The target is a HigA family addiction module antidote protein from a Chloroflexota bacterium.

Target sequence: MPMKSPPHPGDTVLVLCFEPFDLSITDAATHLKVDETYLAALCEGQDRITADLAVRLEQAFGGTAESWLRLQTAHDLELARSSTCDVERFEPAA

Starting binder: MSEEIREYQDRRLRSIAQLPGYVLEDKDPKKRAQPPKFARRMREAIKNEMRRMVRDGMSKSEALKKLEELREEVSNGDLKEIIDEIREEFA

Here is the predicted structure of the unmutated complex.
């Protein structure tokens, strides 16, 4: 069972990848060769980890791209499941 | 200590633990390029957060309680063991 009410994945990127090396968002974006505005938004919880970023994080800082994407997927699902959604189970005609 | 500071401290602690749990569950040797270096970084991050929480005014018993709550949320046995080691060291 994934962590209940998990933090935004961008918080994990900050704490495990940037802060240990005193990297600013600007420095990190330069090294990862990604758009700084996107990276800032991600770290503020306003965007998501893409497959492209996940691969770049793996190459630059370690971990696996799969783990970064699983983290994002878990967050997406928690958010979706916390919404009130009244969808009935599909029942085919007998 | 304000409610916002406690929520921030809790969120930081949980942010550290949520990724390593997934990484530590992968036993595929081909994916273990540098697992000790990343796992060590996670361990140090948890320890530093605990120290910061106490330095910012949280009692040691409150900080240890936060760490125990984290332990109960994670499913990975290796991460639980890391948390247990930190609890023993910090106590």

All structures and binding outcomes here came from computational prediction rather than measurement.

The first design changed the binder's Arg14 to Met and Arg41 to Tyr, and was predicted to associate less readily than the starting binder, which remained the incumbent. Arg14, in helix 1, had hydrogen-bonded to the target backbone at Lys4 and Ser5. Arg41, in helix 2, had done the same at target Leu16 and Phe61 while lying against Pro20 and Phe21. The variant had no reliable placement, and either loss could have been responsible.

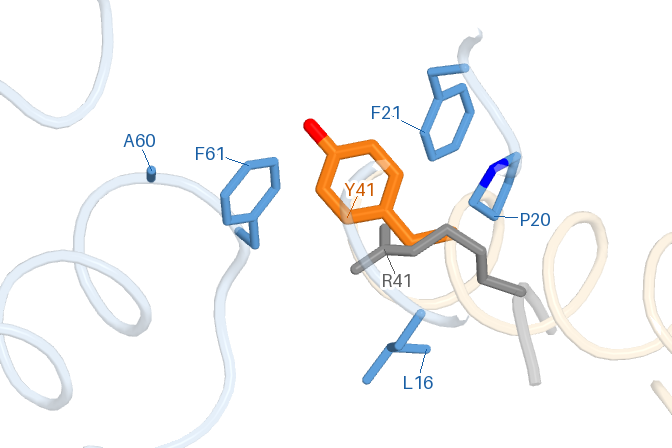
Arg41 to Tyr near target Leu16, Pro20, Phe21 and Phe61, with the old side chain gray, the new one orange and target residues blue. The close-ups each come from a single predicted structure, whose polar contacts are dashed; only those that persist from model to model count as bonds in the text.

With Arg12 to Ser alone, the binder was predicted to bind worse. This helix 1 arginine had formed a salt bridge with target Glu19. Serine is short and uncharged, so losing that pairing probably explains why no convincing complex emerged.

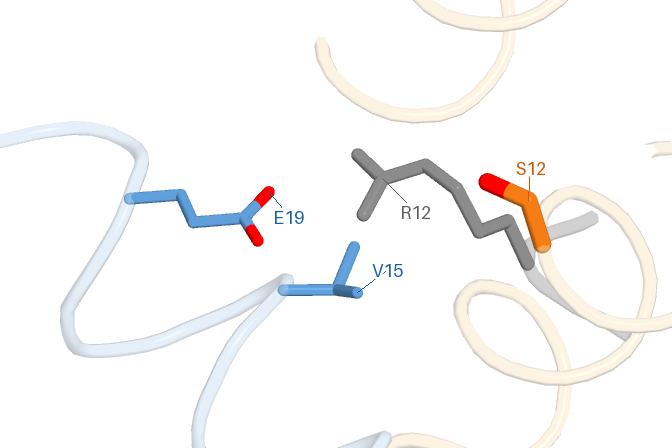
Arg12 to Ser beside target Val15 and Glu19, with the variant overlaid on the earlier pose.

Ile16 to Glu with Arg41 to Ile made the binder less potent in the prediction, with no dependable pose. Ile16 had rested against target Val15, a nonpolar neighbor poorly suited to a carboxylate. Isoleucine at 41 also could not supply arginine's hydrogen bonds, so there were two plausible causes.

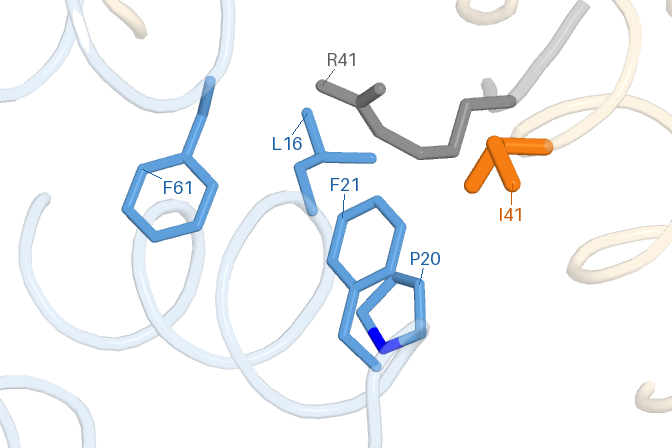
Arg41 to Ile, superimposed on the earlier pose near target Leu16, Pro20, Phe21 and Phe61.

Val23 to Thr plus Glu73 to Arg gave a binder expected to stick less tightly. Val23, in the loop after helix 1, had only grazed target Ser67, and Glu73 in helix 3 had touched target Met3. Those modest contacts did not explain why the variant's placement became uncertain.

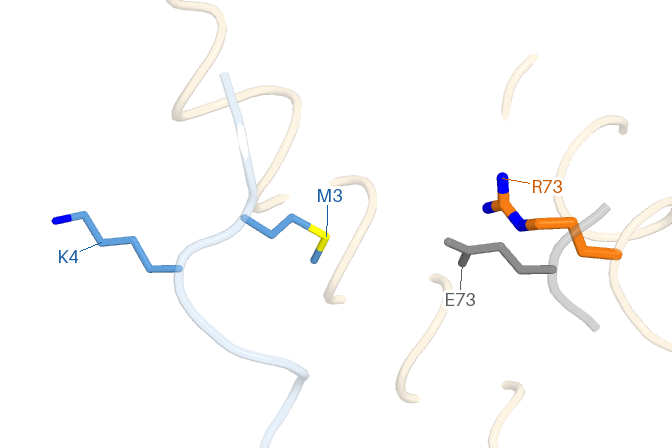
Glu73 to Arg near target Met3 and Lys4.

The design carrying only Phe38 to Val was predicted to associate less readily than the incumbent. From helix 2, the ring had covered target Leu16, Gly62 and Gly63. Glycines leave backbone exposed for a broad side chain to lie on, and valine probably could not reach it. The model found no trustworthy binding mode.

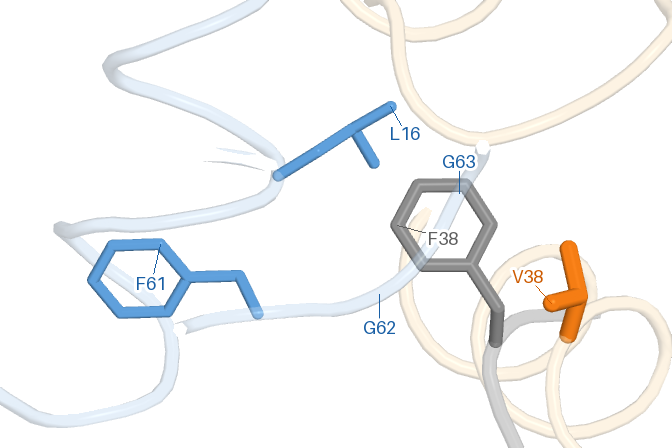
Phe38 to Val, overlaid on the earlier pose beside target Leu16, Phe61, Gly62 and Gly63.

When Leu19 to Lys, Arg41 to Thr and Ser75 to Asn were combined, predicted binding was worse and the pose was unresolved. Leu19, in helix 1, had nestled against target Ser67, Trp68 and Leu71, a largely nonpolar patch where a charge would be costly to bury. The loop residue Ser75 had merely brushed target Met1, so the substitutions at 19 and 41 were the likelier culprits.

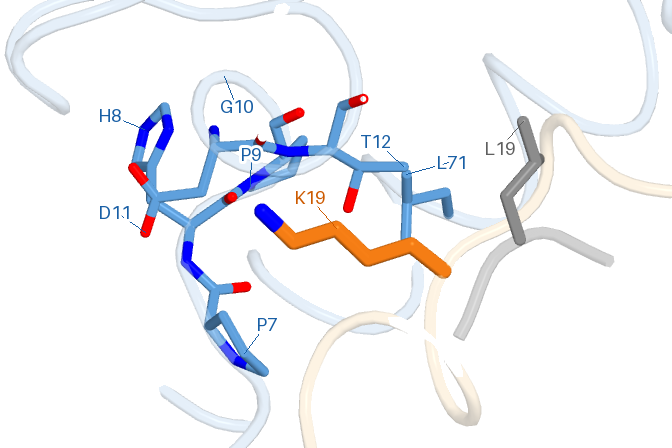
Leu19 to Lys, with the variant placed on the earlier pose and target Pro7, Asp11, Thr12 and Leu71 among the residues shown.

Ile16 to Leu, Leu19 to Phe and Arg41 to Ser together lowered the binder's expected potency, again without a credible complex. The helix 1 substitutions stayed hydrophobic but changed the shapes presented to target Val15 and Trp68. Serine also removed most of the reach at position 41, so this was no clean test of either reshaping.

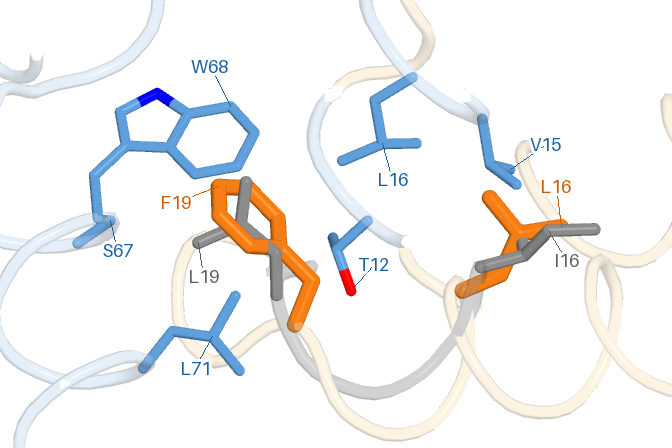
Leu19 to Phe and Ile16 to Leu near target Val15, Leu16, Trp68 and Leu71.

Ile16 to Val, Phe38 to Lys and Leu70 to Ala left the binder sticking less tightly in the model, with no settled position. Valine trimmed the side chain facing target Val15, and lysine replaced the ring over target Leu16 with a charged chain. Leu70, in helix 3, had made no lasting target contact, though shrinking it might have loosened the binder's own fold.

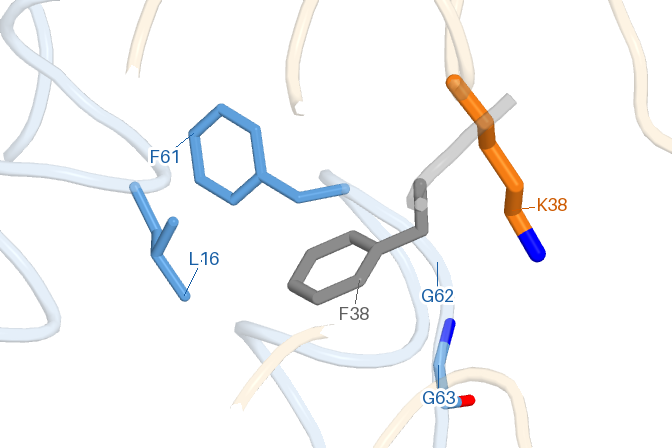
Phe38 to Lys beside target Leu16, Phe61, Gly62 and Gly63.

The Ser15 to Ala design was predicted to associate more readily and became the incumbent. Both residues sat in helix 1 against target Pro7 and Asp11, with a backbone hydrogen bond to Thr12, so the contacts alone did not explain the gain. Alanine favors helices and has no hydroxyl to strip of water, either of which could have helped in this close approach.

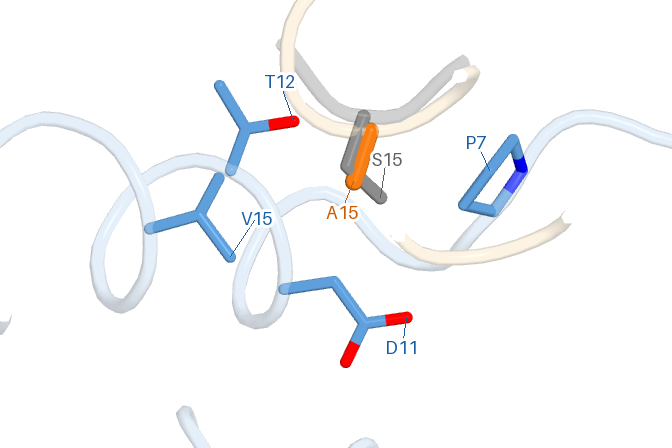
Ser15 to Ala near target Pro7, Asp11, Thr12 and Val15.

With Gly21 to Lys and Arg41 to Met added, the binder was predicted to bind far better, and both were carried forward. Position 21 made no steady target contact before or after, although lysine may have firmed up helix 1. Met41 gave up arginine's hydrogen bonds and settled against target Leu16, Phe61 and Gly62, a surface that plausibly suited a flexible, nonpolar chain.

The pose shifted as well. Binder Ile16 reached target Leu16, while binder Lys37 met target Phe61 and hydrogen-bonded to the backbone of Gln59. Binder Arg14 and Gln18 lost their hydrogen bonds to target Lys4 and Pro7, respectively. Met41 was the more obvious contributor, but neither substitution was tested alone.

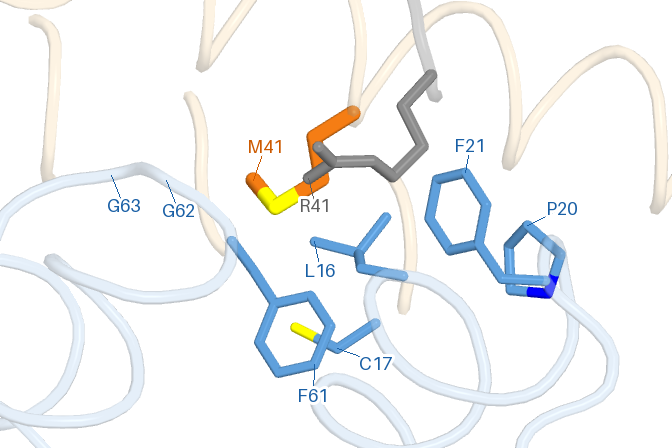
Arg41 to Met among target Leu16, Pro20, Phe21, Phe61 and Gly62.

Arg11 to Ala with Met41 to Phe rendered the binder far less potent than the new incumbent in the prediction. Arg11, in helix 1, had only skimmed target Ser5 through His8 and Asp11. A rigid ring may have fitted poorly where methionine lay between target Leu16 and Phe61, but with no reliable pose that remained an inference.

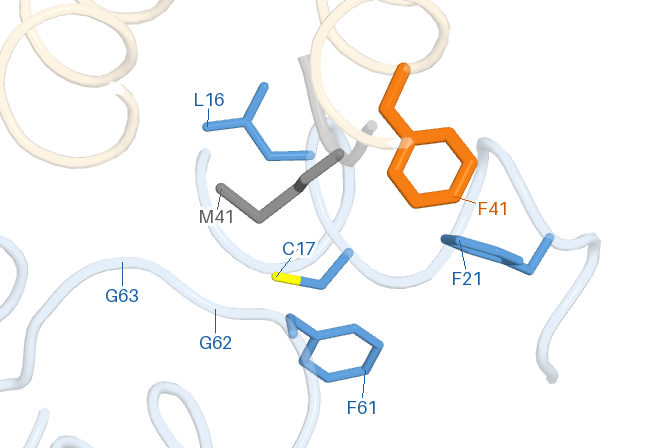
Met41 to Phe near target Leu16, Cys17, Phe61 and Gly62.

Ala15 to Pro and Lys37 to Ala produced a binder expected to stick far less tightly. Proline, which tends to disrupt helices, touched target Val15 instead of Pro7 and Asp11, and the hydrogen bond to Thr12 vanished. Ala37 kept none of lysine's contacts with target Gln59, Phe61 and Gly62. The binder shifted, also losing the Arg12 salt bridge and the Ile16 contacts with target Val15 and Leu16.

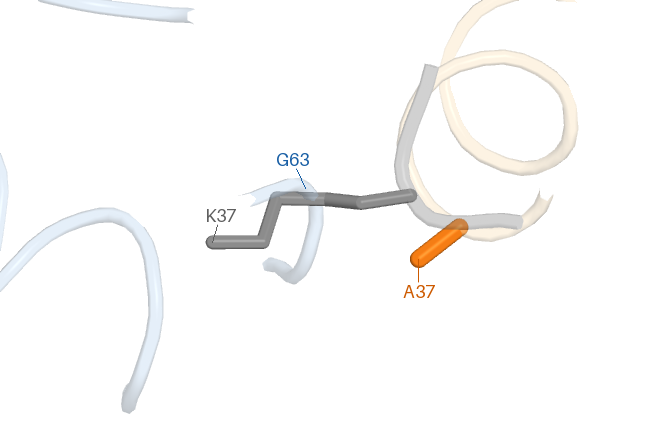
Lys37 to Ala near target Gly63, with the old binder overlaid on the new pose.

The design with Ala15 to Leu and Val23 to Ile was predicted to associate far less readily. Leu15 added a contact with target Val15 but lost the hydrogen bond to Thr12, while Ile23 gained a backbone hydrogen bond to target Ser67. Binder Tyr22 picked up target Pro6 and Pro7, but binder Ile16, Gln18 and Leu19 lost target Leu16, Leu71 and Ser67, respectively. Extra bulk at 15 may have kept the helix from seating closely.

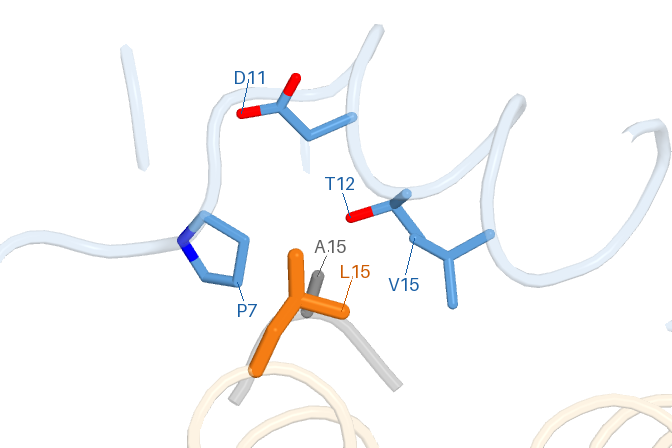
Ala15 to Leu beside target Pro7, Asp11, Thr12 and Val15.

Once Val23 to Phe, Glu44 to Met and Asn48 to Ser were made, the binder was predicted to bind worse. Phe23 extended from target Ser67 to Trp68. In helix 2, Met44 added target Pro20 to the existing Phe21 contact, and Ser48 still touched Pro20. However, the pose moved, separating binder Ala15 from target Pro7 and its hydrogen bond to Thr12, and binder Ile16 from target Leu16. Those losses apparently outweighed the new contacts.

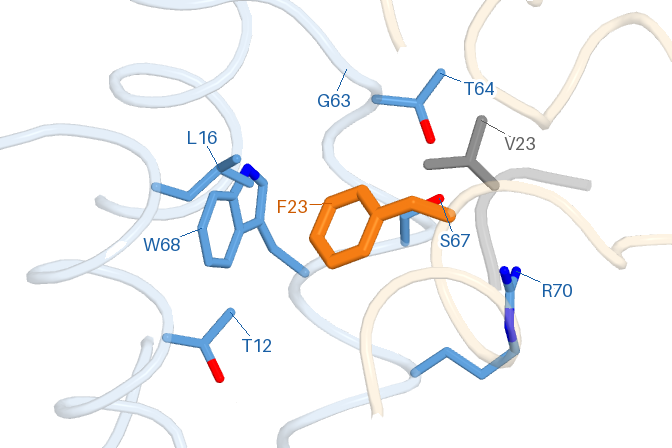
Val23 to Phe near target Leu16, Ser67, Trp68 and Arg70.

Arg11 to Met, Met41 to Gln and Glu49 to Gly sharply reduced predicted potency and left no believable complex. Glutamine is close to methionine in size but would bring a polar amide to target Leu16 and Phe61. Arg11 and Glu49 had touched the target only lightly, the latter at Val15, though glycine could also have weakened helix 2.

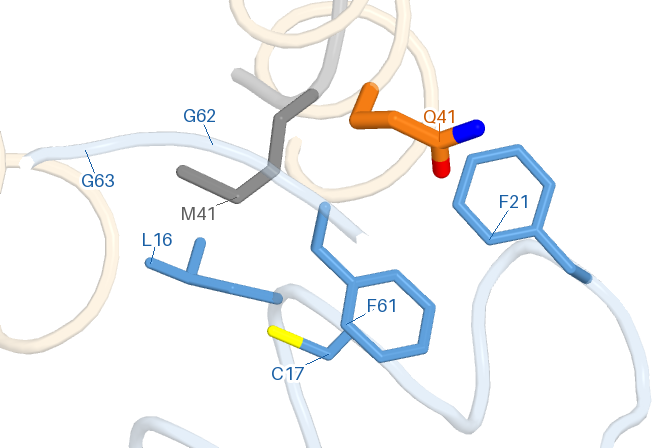
Met41 to Gln, superimposed on the earlier pose near target Leu16, Phe61 and Gly62.

Tyr22 to Phe together with Met41 to Trp made the modelled binder stick far less tightly, with its placement uncertain. Tyr22, at the end of helix 1, had lain across target Ser67, Arg70 and Leu71, and phenylalanine removed only its hydroxyl. Crowding by tryptophan seemed the likelier problem, consistent with the other aromatics tried at 41.

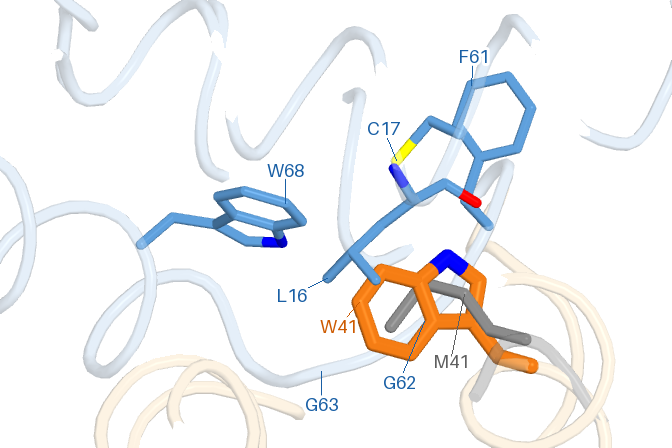
Met41 to Trp, overlaid on the earlier pose near target Leu16, Phe61, Gly62 and Trp68.

The design combining Asn48 to Ser, Glu49 to Phe and Glu73 to Leu was predicted to associate more readily and became the incumbent. Ser48 retained the contact with target Pro20, while neither Phe49 nor Leu73 steadily touched the target. The gains appeared elsewhere: binder Arg12 met target Val15, and binder Arg52 lay against target Glu19 and hydrogen-bonded to its backbone. Removing two glutamates may have eased the approach to this acidic target region. No substitution could be credited alone, and Ser48 had also appeared in a losing design.

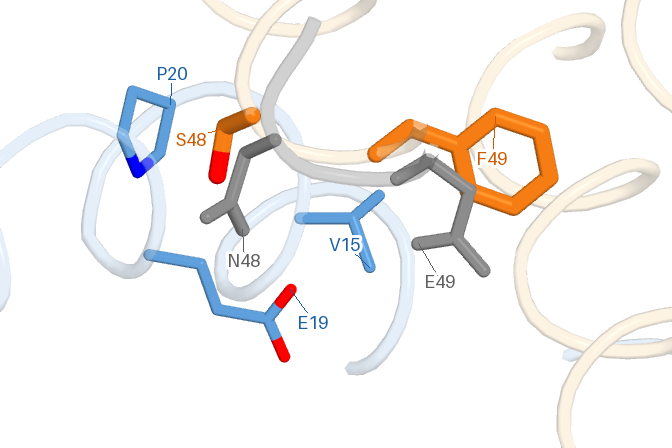
Asn48 to Ser and Glu49 to Phe near target Val15, Glu19 and Pro20.

With Val23 to Leu and Phe38 to His, the binder was predicted to bind far worse. Leu23 spread from target Ser67 onto Trp68 and Leu71, while His38 lost what had become only a faint contact with target Gly63. The pose shifted, and despite some new contacts, binder Arg11 and Arg14 left target Pro7 and binder Ala15 lost its hydrogen bond to Thr12. As in the other designs that enlarged position 23, helix 1 appeared to be unseated.

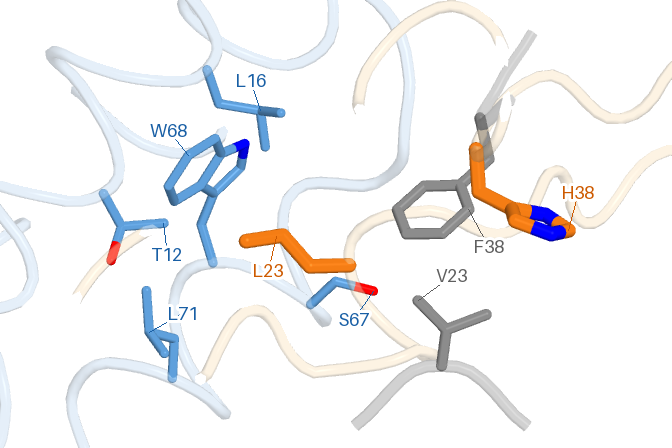
Val23 to Leu and Phe38 to His, with the old binder overlaid on the new pose and target Leu16, Ser67, Trp68 and Leu71 shown.

The best design overall carried Ser15 to Ala, Gly21 to Lys, Arg41 to Met, Asn48 to Ser, Glu49 to Phe and Glu73 to Leu. It was predicted to bind far better than the starting binder, with a confidently modelled interface.

Final binder: MSEEIREYQDRRLRAIAQLPKYVLEDKDPKKRAQPPKFARMMREAIKSFMRRMVRDGMSKSEALKKLEELRELVSNGDLKEIIDEIREEFA

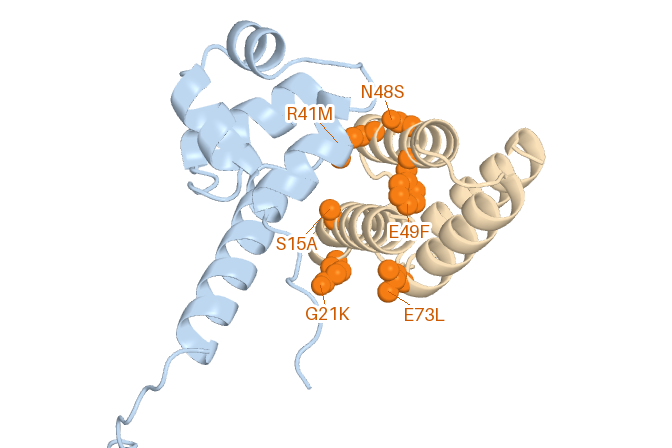
The final complex, with the target pale blue, the binder pale orange and the substituted side chains as orange spheres.

For this target, the predictions favored a closely seated helix 1. That meant a small alanine at binder position 15, against target Asp11 and Thr12, and aliphatic side chains at 16 and 19, covering target Val15, Leu16 and Trp68. Binder Tyr22 and a compact Val23 continued that face toward target Ser67, Arg70 and Leu71. From helix 2, a flexible, nonpolar Met41 suited target Leu16, Phe61 and Gly62, with binder Met42 and Ala45 also meeting Leu16.

Around that center, the favored design used long, basic side chains. Binder Arg12 paired with target Glu19, Arg52 paired with target Asp22, and Lys37 hydrogen-bonded to the target backbone at Glu58 and Gln59. Binder Arg11 and Arg14 lay against target Pro7.

The clearest things to avoid were shortening Arg12 or Phe38, each of which hurt the starting binder's predicted binding on its own. The predictions also disfavored proline or bulk at 15, charge at 16 or 19, larger residues at 23, and aromatic, β-branched or neutral polar residues at 41, although all of these were tested alongside other substitutions. Added contact did not pay off when it came with helix 1 slipping from its place along target Thr12 and Leu16.